# Side-chain replacements in a nanobody modelled against OmpK

The starting design is a 122-residue nanobody that sits across several strands and adjoining loops of OmpK, an outer membrane protein of Gammaproteobacteria. All structures and outcomes here are computed predictions, with no binding measured.

Target sequence: QKVGLGSDINVPWFGKVGLNLYGTYDSNKKDWNGFQISTNWFKPFYFFENGSFISYQGYIDYQFGMEDEYSQASNGGAMFNGIYWHSDRFAVGYGLKGYKDIYGIKDTNSFKSTGFGHYLAVTYKF

Starting design: QLQLVESGGGLVQPGGSLRLSCEASGFTYFLWKSGWYRQAPGKQRELVAFIYYKGTPNYADSVKGRFTISRDNAKNTVYLQMNSLRPEDTAIYYCATEVVEIRRPGRIDDYWGKGTPVTVSS

Predicted complex (target, then binder):
């Protein structure tokens, strides 16, 4: 069962920044099994004359305190950095995502908890 | 959730002026494109004016020279200054905003206010 608190702020010299704290509660053990601190951001940094714009967006997640029997690491994390072009009917983005020991788990044959990837997204508004 | 609250409507004589305001509440949104629409009884809803976060305002032909749209990005508020009002401007005026969600890159959503009535009559 996950419980979270969060806040978002407008940083005048940068853009919008969010901060969130999550906890996972194990009802069977009546104890916490992991926490996550997440920071995210959104910075529109270039505006075209037709109203479209480009933004820099991303997040960093840091996870700690995972102590169940399947956890082989007490911390892990993920990060994402992306550039998005927004127009009236399309958004197109490219980003890089990295993660290590996600959820306190080491790589297995059936689950990769550490990795790096490219992310291409296209959103269309009908 | 983003909420849009219009204000400033009312009854005014022909030739008069009103200033409509639309304040957005909701922290996780980038208010990209904002505008005003209106709907008179028995007619289709029509665009009045719109403005991007940065950029030149755009107006319907029927209101050019009389209406001015502006925005205050620090207050998340969009204004419509209506001058030289005519009886045909009578309608319910709706604020609408296209937003980008901060936590969902590339997602574009539309939000609408409840509307504020404007009556131009002697």
């Amino acid at each position: 069962q996950k419980v979270g608190l969060g806040s978002d702020i407008n940083v005048p010299w940068f853009g919008k920044v969010g901060l969130n704290l999550y906890g996972t509660y194990d009802s069977n053990k009546k104890d916490w099994n992991g926490f996550q601190i997440s920071t995210n951001w959104f910075k529109p940094f270039y505006f075209f004359e037709n109203g479209s714009f480009i933004s820099y967006q991303g997040y960093i997640d840091y996870q700690f305190g995972m102590e169940d029997e399947y956890s082989q690491a007490s911390n892990g994390g993920a990060m994402f950095n992306g550039i998005y072009w927004h127009s009236d009917r399309f958004a197109v983005g490219y980003g890089l995502k990295g993660y290590k020991d996600i959820y306190g788990i080491k790589d297995t044959n059936s689950f990769k908890s550490t990795g790096f990837g490219h992310y291409l997204a296209v959103t269309y508004k009908f | 959730q983003l909420q849009l609250v219009e204000s400033g409507g009312g009854l005014v004589q022909p030739g008069g002026s009103l200033r409509l305001s639309c304040e957005a509440s909701g922290f996780t949104y980038f208010l990209w494109k904002s505008g005003w629409y209106r709907q008179a009884p028995g007619k289709q809803r029509e665009l009045v004016a719109f403005i991007y976060y940065k950029g030149t305002p755009n107006y319907a032909d029927s209101v050019k020279g009389r209406f001015t749209i502006s925005r205050d990005n620090a207050k998340n508020t969009v204004y419509l200054q209506m001058n030289s009002l005519r009886p045909e401007d009578t309608a319910i005026y709706y604020c609408a905003t296209e937003v980008v969600e901060i936590r969902r890159p590339g997602r574009i959503d539309d939000y609408w206010g409840k509307g504020t009535p404007v009556t131009v009559s002697s």

Numbering runs sequentially along each chain and follows no antibody scheme. Binder F30 and W32 in CDR1, Y53 and K54 in CDR2, and V100 and I102 in CDR3 gather around the target's aromatic F42, F47 and F53. Salt bridges join binder K33 to target D88, binder R103 to target D8, and binder E98 and D110 to target K125. Each mutant is built on the running best, initially this design.

## Y52E + R103Y

Binder Y52 lies against target N50, G51 and D88, hydrogen bonding to the last. Binder R103 has a salt bridge to target D8 and a hydrogen bond to N20. The prediction flags a possible affinity loss, and the starting design stays.

The mutant cannot be placed reliably, so its contacts are unknown. A glutamate near target D88 may be repelled, and tyrosine lacks arginine's charge, but the effects cannot be separated.

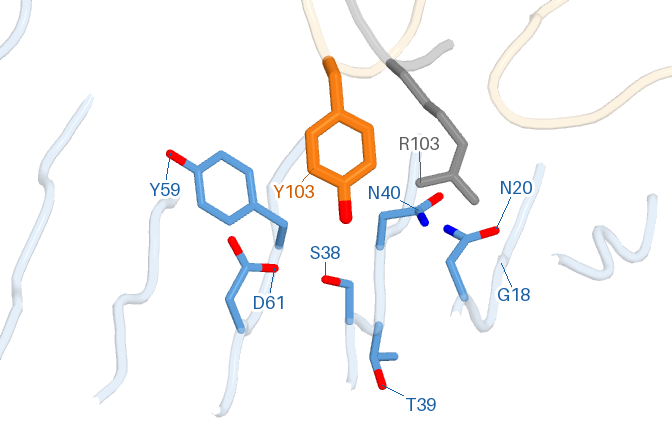
R103Y, with the old side chain in gray, the new one in orange, and target residues including N20, N40 and Y59 in blue. Only one of the repeated predictions is pictured each time, with dashes for its possible hydrogen bonds; the description keeps to bonds found in a majority of the models.

## W32F

Binder W32 touches target G51, F53, H86, S87 and D88 and hydrogen bonds to the G51 backbone. The computed verdict is an improved binder, and W32F is carried forward.

F32 gives up the hydrogen bond and target H86 but adds S52. Binder E98 trades its salt bridge to target K125 for contacts with R89, binder K33 settles against target D88, and binder Y52 loses its hydrogen bond there. The smaller ring may let the binder seat better against this loop.

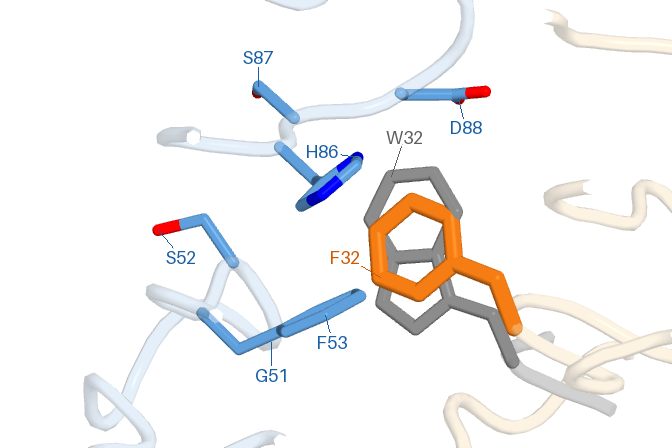
W32F beside target G51, S52, F53, H86, S87 and D88.

## K54S + D110W

Binder K54 rests on target F47, and binder D110 now forms a salt bridge with target R89. Predicted binding is much weaker than that of the running best, so the pair is dropped.

No dependable pose emerges. Serine may be too short to cover the target's ring, while tryptophan puts uncharged bulk where an acid met an arginine. Either could be responsible.

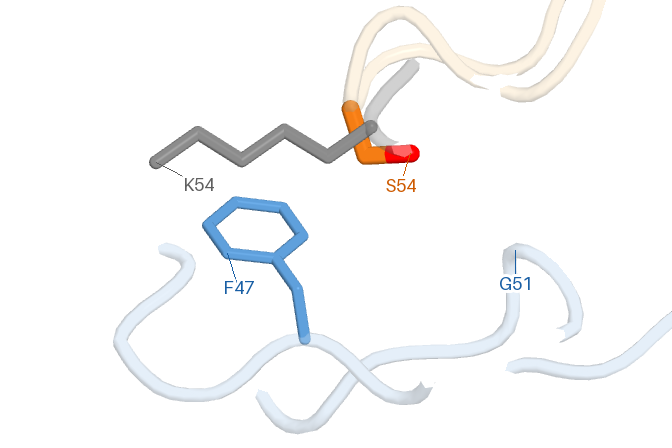
K54S near target F47 and G51.

## R103G + I108F

Binder R103 bonds with target D8 and N20, while binder I108 lies against target R89, F90, T123 and K125. Relative to the running best, this mutant probably binds worse in the model and is set aside.

G103 only grazes target N40. F108 exchanges target R89 for A91, and binder E98 also loses contacts with R89. The cost may come from removing the long arginine, loosening CDR3 with glycine, or disturbing the fit around R89.

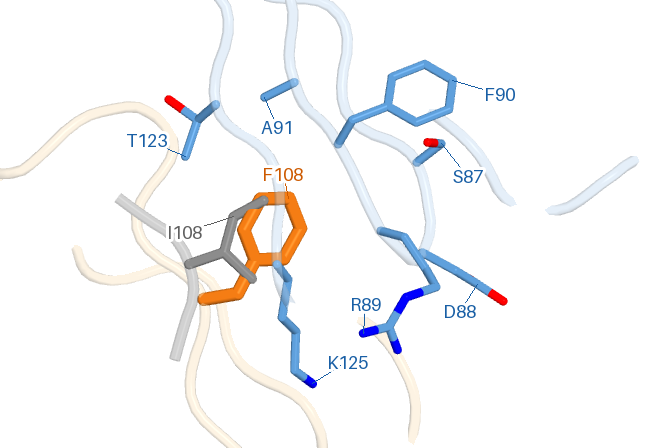
I108F among target R89, F90, A91, T123 and K125.

## I102L + R103N

Binder I102 contacts target K16 and F42, and binder R103 reaches target D8 and N20. With these replacements, the binder is predicted to hold the target far more loosely, and neither is kept.

L102 retains the same partners, whereas N103 hydrogen bonds to target N40 instead. Binder E98 again loses contacts with target R89. Asparagine's shorter reach and missing charge are plausible causes, though leucine's different branching may also matter.

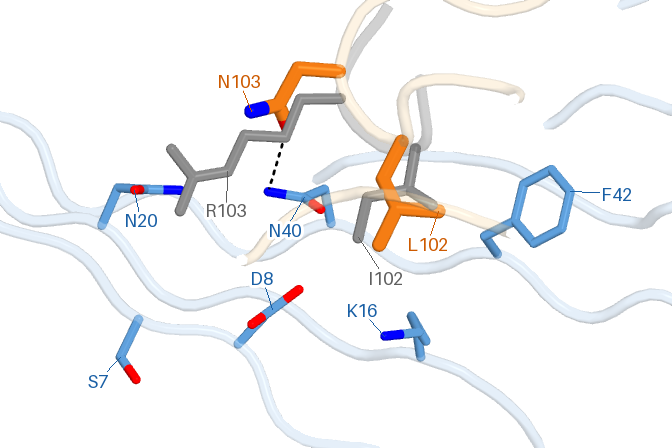
I102L + R103N with target D8, K16, N20, N40 and F42.

## Y29W + V100S

Binder Y29 only brushes target K16, while binder V100 sits against target F42 and H86. One would expect this mutant to bind far more weakly than the running best, which stands.

The model finds no trustworthy placement. A small polar serine probably suits the aromatic surroundings less well than valine, although the larger ring at position 29 may contribute.

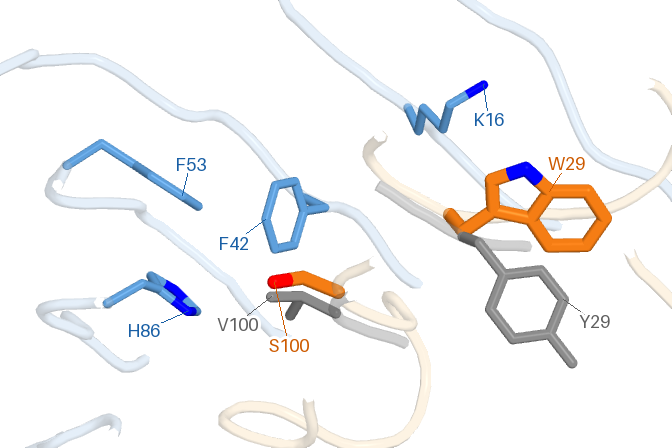
Y29W + V100S with target K16, F42, F53 and H86.

## I102L + D110S

Binder I102 touches target K16 and F42, and binder D110 pairs with target R89. A possible affinity loss is predicted, and the mutant is not retained.

Leucine again preserves the contacts at 102. S110 hydrogen bonds to target K125 in place of the salt bridge, and binder F30 leaves target F47. Losing the acid beside R89 would fit both this result and the D110W mutant, but neither isolates it.

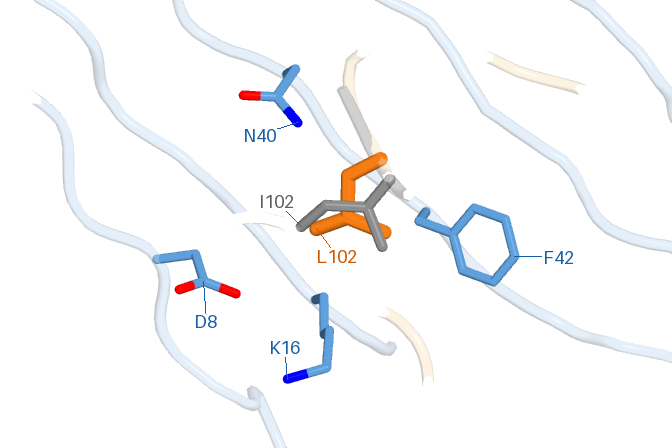
I102L near target D8, K16, N40 and F42.

## V100Y

Binder V100, in contact with target F42 and H86, is replaced alone. The modelled verdict is a severely impaired binder, so valine stays.

The pose is too uncertain to read contacts from. Tyrosine is probably too large for the space. Taken with the serine mutant, this suggests a site suited to a compact, nonpolar side chain.

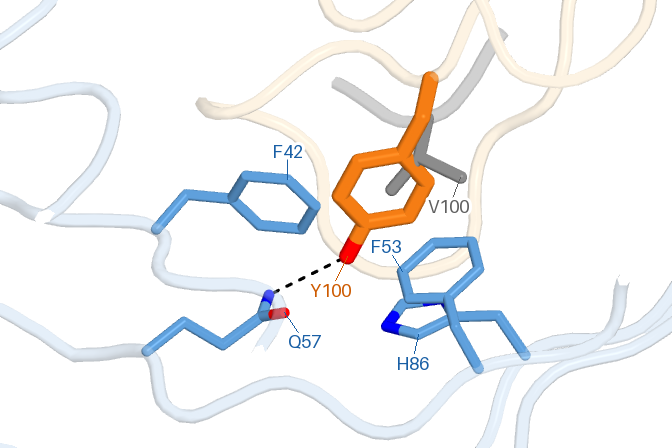
V100Y among target F42, F53, Q57 and H86.

## E101D + I102T

Binder E101 has only marginal contact with target Q57, and binder I102 rests on target K16 and F42. Binding is computed to be stronger than that of the running best, and both replacements are carried forward.

D101 and T102 keep the same partners. Elsewhere, binder F27 gains a backbone hydrogen bond to target K16 and binder D109 a salt bridge to target K125, while binder F32 leaves target D88. Threonine keeps isoleucine's beta branching in a smaller, more polar form, which may suit the neighbouring lysine. The shorter acid at 101 could equally be adjusting the loop.

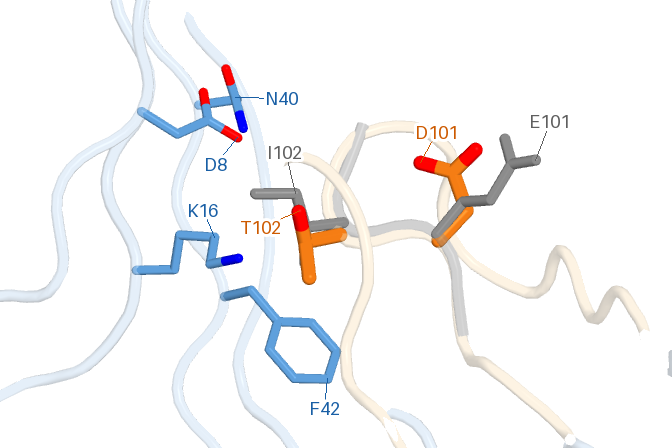
E101D + I102T with target D8, K16, N40 and F42.

## T28G + R107E

Binder T28 scarcely reaches target D8, and binder R107 has no persistent target contact. Relative to the running best, the modelled mutant probably binds better, and it takes over that role.

G28 makes a backbone hydrogen bond to target D8, while E107 remains without a steady partner. Binder F27 trades its bond to target K16 for contact with G6 and S7. Binder R103 gives up its D8 salt bridge and leans on target N40, so that bridge appears dispensable. Glycine may let CDR1 approach the strand more closely, though the charge reversal at 107 could also help.

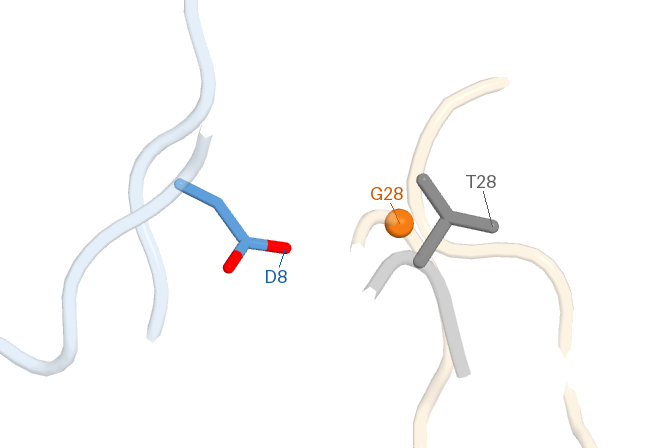
T28G beside target D8.

## P105Y

Binder P105 in CDR3 nestles against target Y59, F80 and Y84. With tyrosine in its place, the binder is predicted to bind much more loosely, and proline is retained.

Y105 keeps those partners and adds target Q57 and G58, and binder R103 regains target D8 and N20. However, binder F27 leaves target G6 and S7, and binder T102 leaves target K16. Proline's compact, rigid ring probably supports a loop shape worth more than the added local contact.

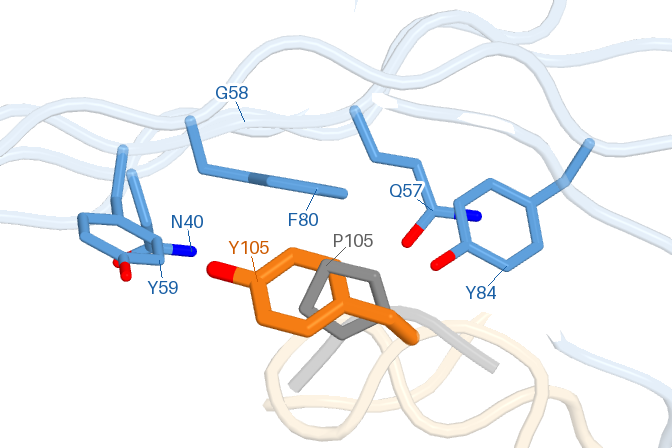
P105Y against target Q57, G58, Y59, F80 and Y84.

## Y29R + Y52N

Binder Y29 lightly touches target D8 and K16, and binder Y52 covers target G51. Much weaker binding is expected than for the running best, which is unchanged.

R29 makes a backbone hydrogen bond to target K16, but N52 has no lasting contact and the binder shifts. Binder F30 moves from target F53 toward K16, and binder F32 from target G51 and S52 toward H86. The ring at 52 may help seat the binder, since a target glycine leaves backbone exposed for a flat side chain to cover. R29 could also drive the shift.

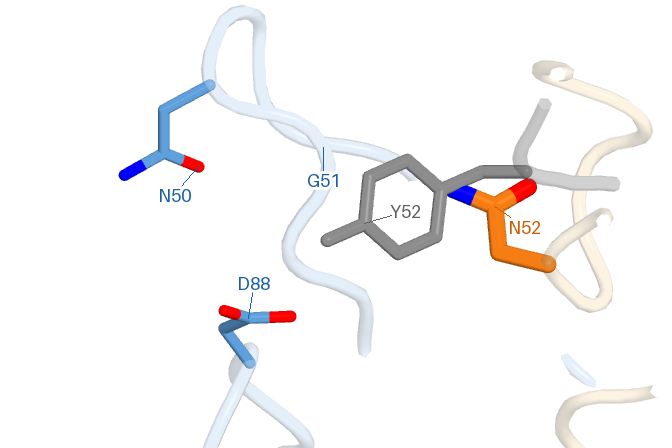
Y52N near target N50, G51 and D88.

## K54G + T102M

Binder K54 lies on target F47, and binder T102 meets target K16 and F42. The prediction flags a possible large loss of affinity, and the pair is discarded.

G54 loses hold of the target, while M102 extends to target N40 and W41 as well. Binder F32 slips off target G51 and S52. Uncovering F47 is a plausible cost, as in the K54S mutant, and the longer methionine may also displace its neighbours.

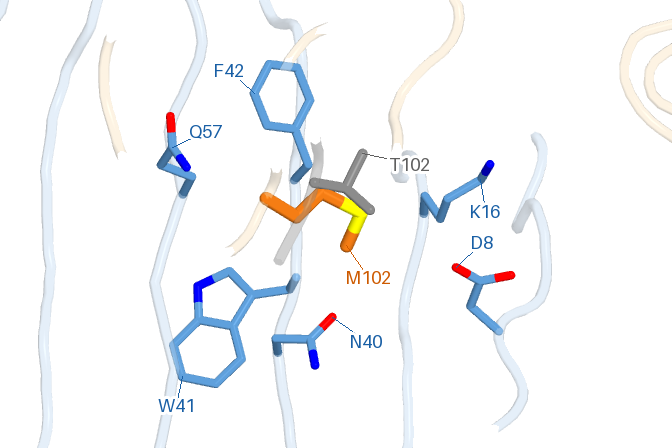
T102M with target K16, N40, W41 and F42.

## K54R

Binder K54, resting on target F47, is now the only residue changed. The computed verdict is a roughly equivalent binder, and lysine stays.

R54 makes the same contact. Both side chains are long and positively charged and can lie along an aromatic ring, which probably makes them interchangeable here.

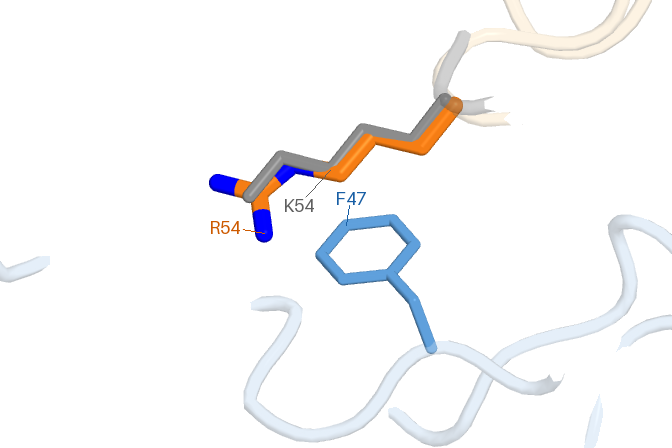
K54R beside target F47.

## G28K

Binder G28 hydrogen bonds through its backbone to target D8. Modelled binding is weaker than that of the running best, so glycine is kept.

K28 preserves the backbone bond but forms no salt bridge with D8, which pairs with binder R103 again. Binder F27 loses target G6 and S7, and binder P105 loses target Y59. Those F27 contacts are also absent with threonine at 28, suggesting that a side chain here hinders close approach.

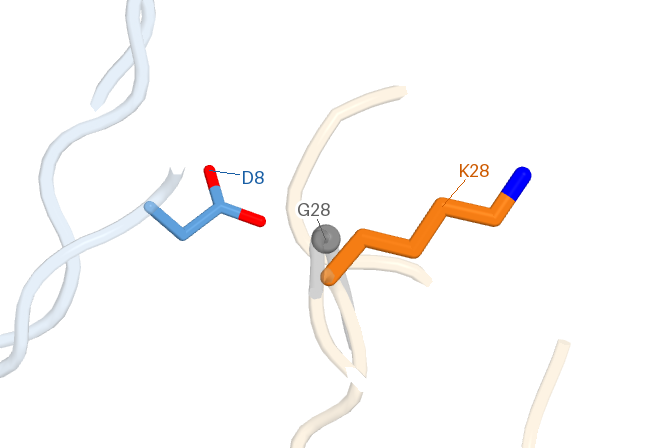
G28K beside target D8.

## Y52N + Y53V

Binder Y52 and Y53 lie against target G51 and F47, respectively. By the prediction, this mutant probably binds worse than the running best, and both tyrosines remain.

V53 still touches target F47, but N52 again finds no stable partner. Binder F32 loses target G51 and S52, and binder K33 sits less snugly on target D88. The same F32 losses occur in both Y52N mutants, hinting that Y52 supports this part of CDR1.

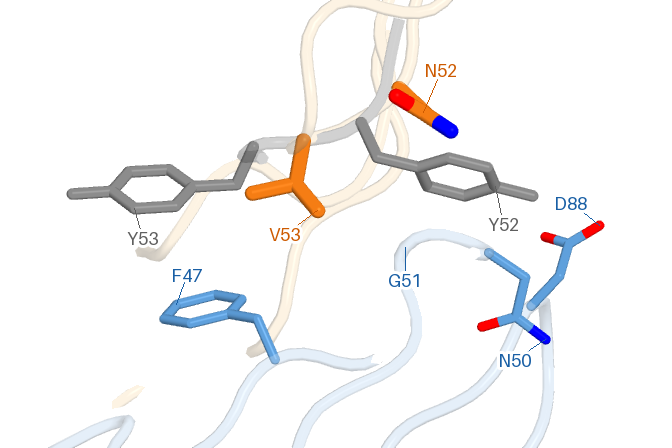
Y52N + Y53V with target F47, N50, G51 and D88.

## T102Q + R103H

Binder T102 contacts target K16 and F42, and binder R103 rests on target N40. Once both are replaced, the binder is expected to bind more loosely, and the running best stands.

Both positions keep their partners, H103 adds a hydrogen bond to target D8, and binder P105 gains target Q57. These contacts do not explain the decline.

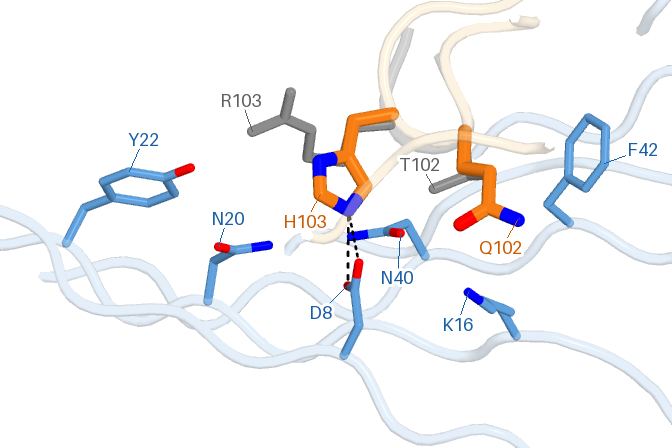
T102Q + R103H with target D8, K16, N20, Y22, N40 and F42.

## W32F + E101D + I102T + T28G + R107E

The top-ranked design in the series combines these replacements. It is predicted to bind far better than the starting design, and its interface is modelled with confidence.

Final design: QLQLVESGGGLVQPGGSLRLSCEASGFGYFLFKSGWYRQAPGKQRELVAFIYYKGTPNYADSVKGRFTISRDNAKNTVYLQMNSLRPEDTAIYYCATEVVDTRRPGEIDDYWGKGTPVTVSS

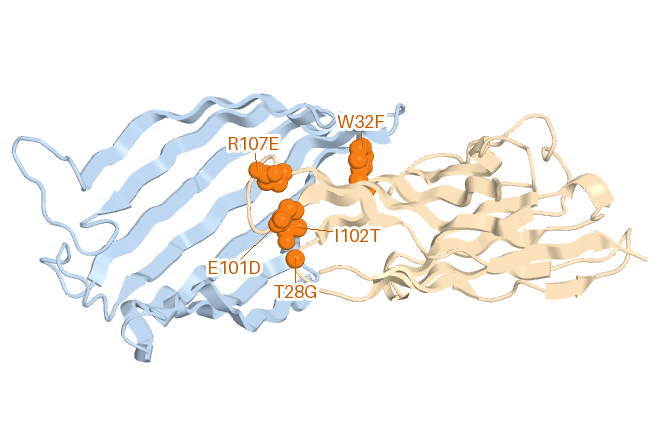
The whole final complex, with the target in pale blue, the binder in pale orange and side chains that differ from the start as orange spheres.

## What OmpK wants from a binder

The predictions favor well-fitted cover for the target's aromatic residues. Binder F30 spans target F42, P44, F47 and F53, although it is never varied. Single replacements support phenylalanine over tryptophan at binder position 32, compact valine at 100 and proline at 105 over tyrosine, and either lysine or arginine at 54. They also support glycine over lysine at 28, where the binder's backbone meets target D8.

Paired replacements give less certain guidance. They favor an aromatic ring at binder 52 over target G51, a small branched threonine at 102 together with D101, and arginine at 103. Complementary charges surround these contacts: binder K33 meets target D88, binder E98 and D110 meet target R89, and binder D109 meets target K125.

The predictions argue against bulky rings at binder 100 and 105 and, more tentatively, against shortening 52 or 54 or removing the charge at 103 or 110. Extra contact at one residue is a poor guide on its own, since a larger side chain can touch more of OmpK while predicted binding falls.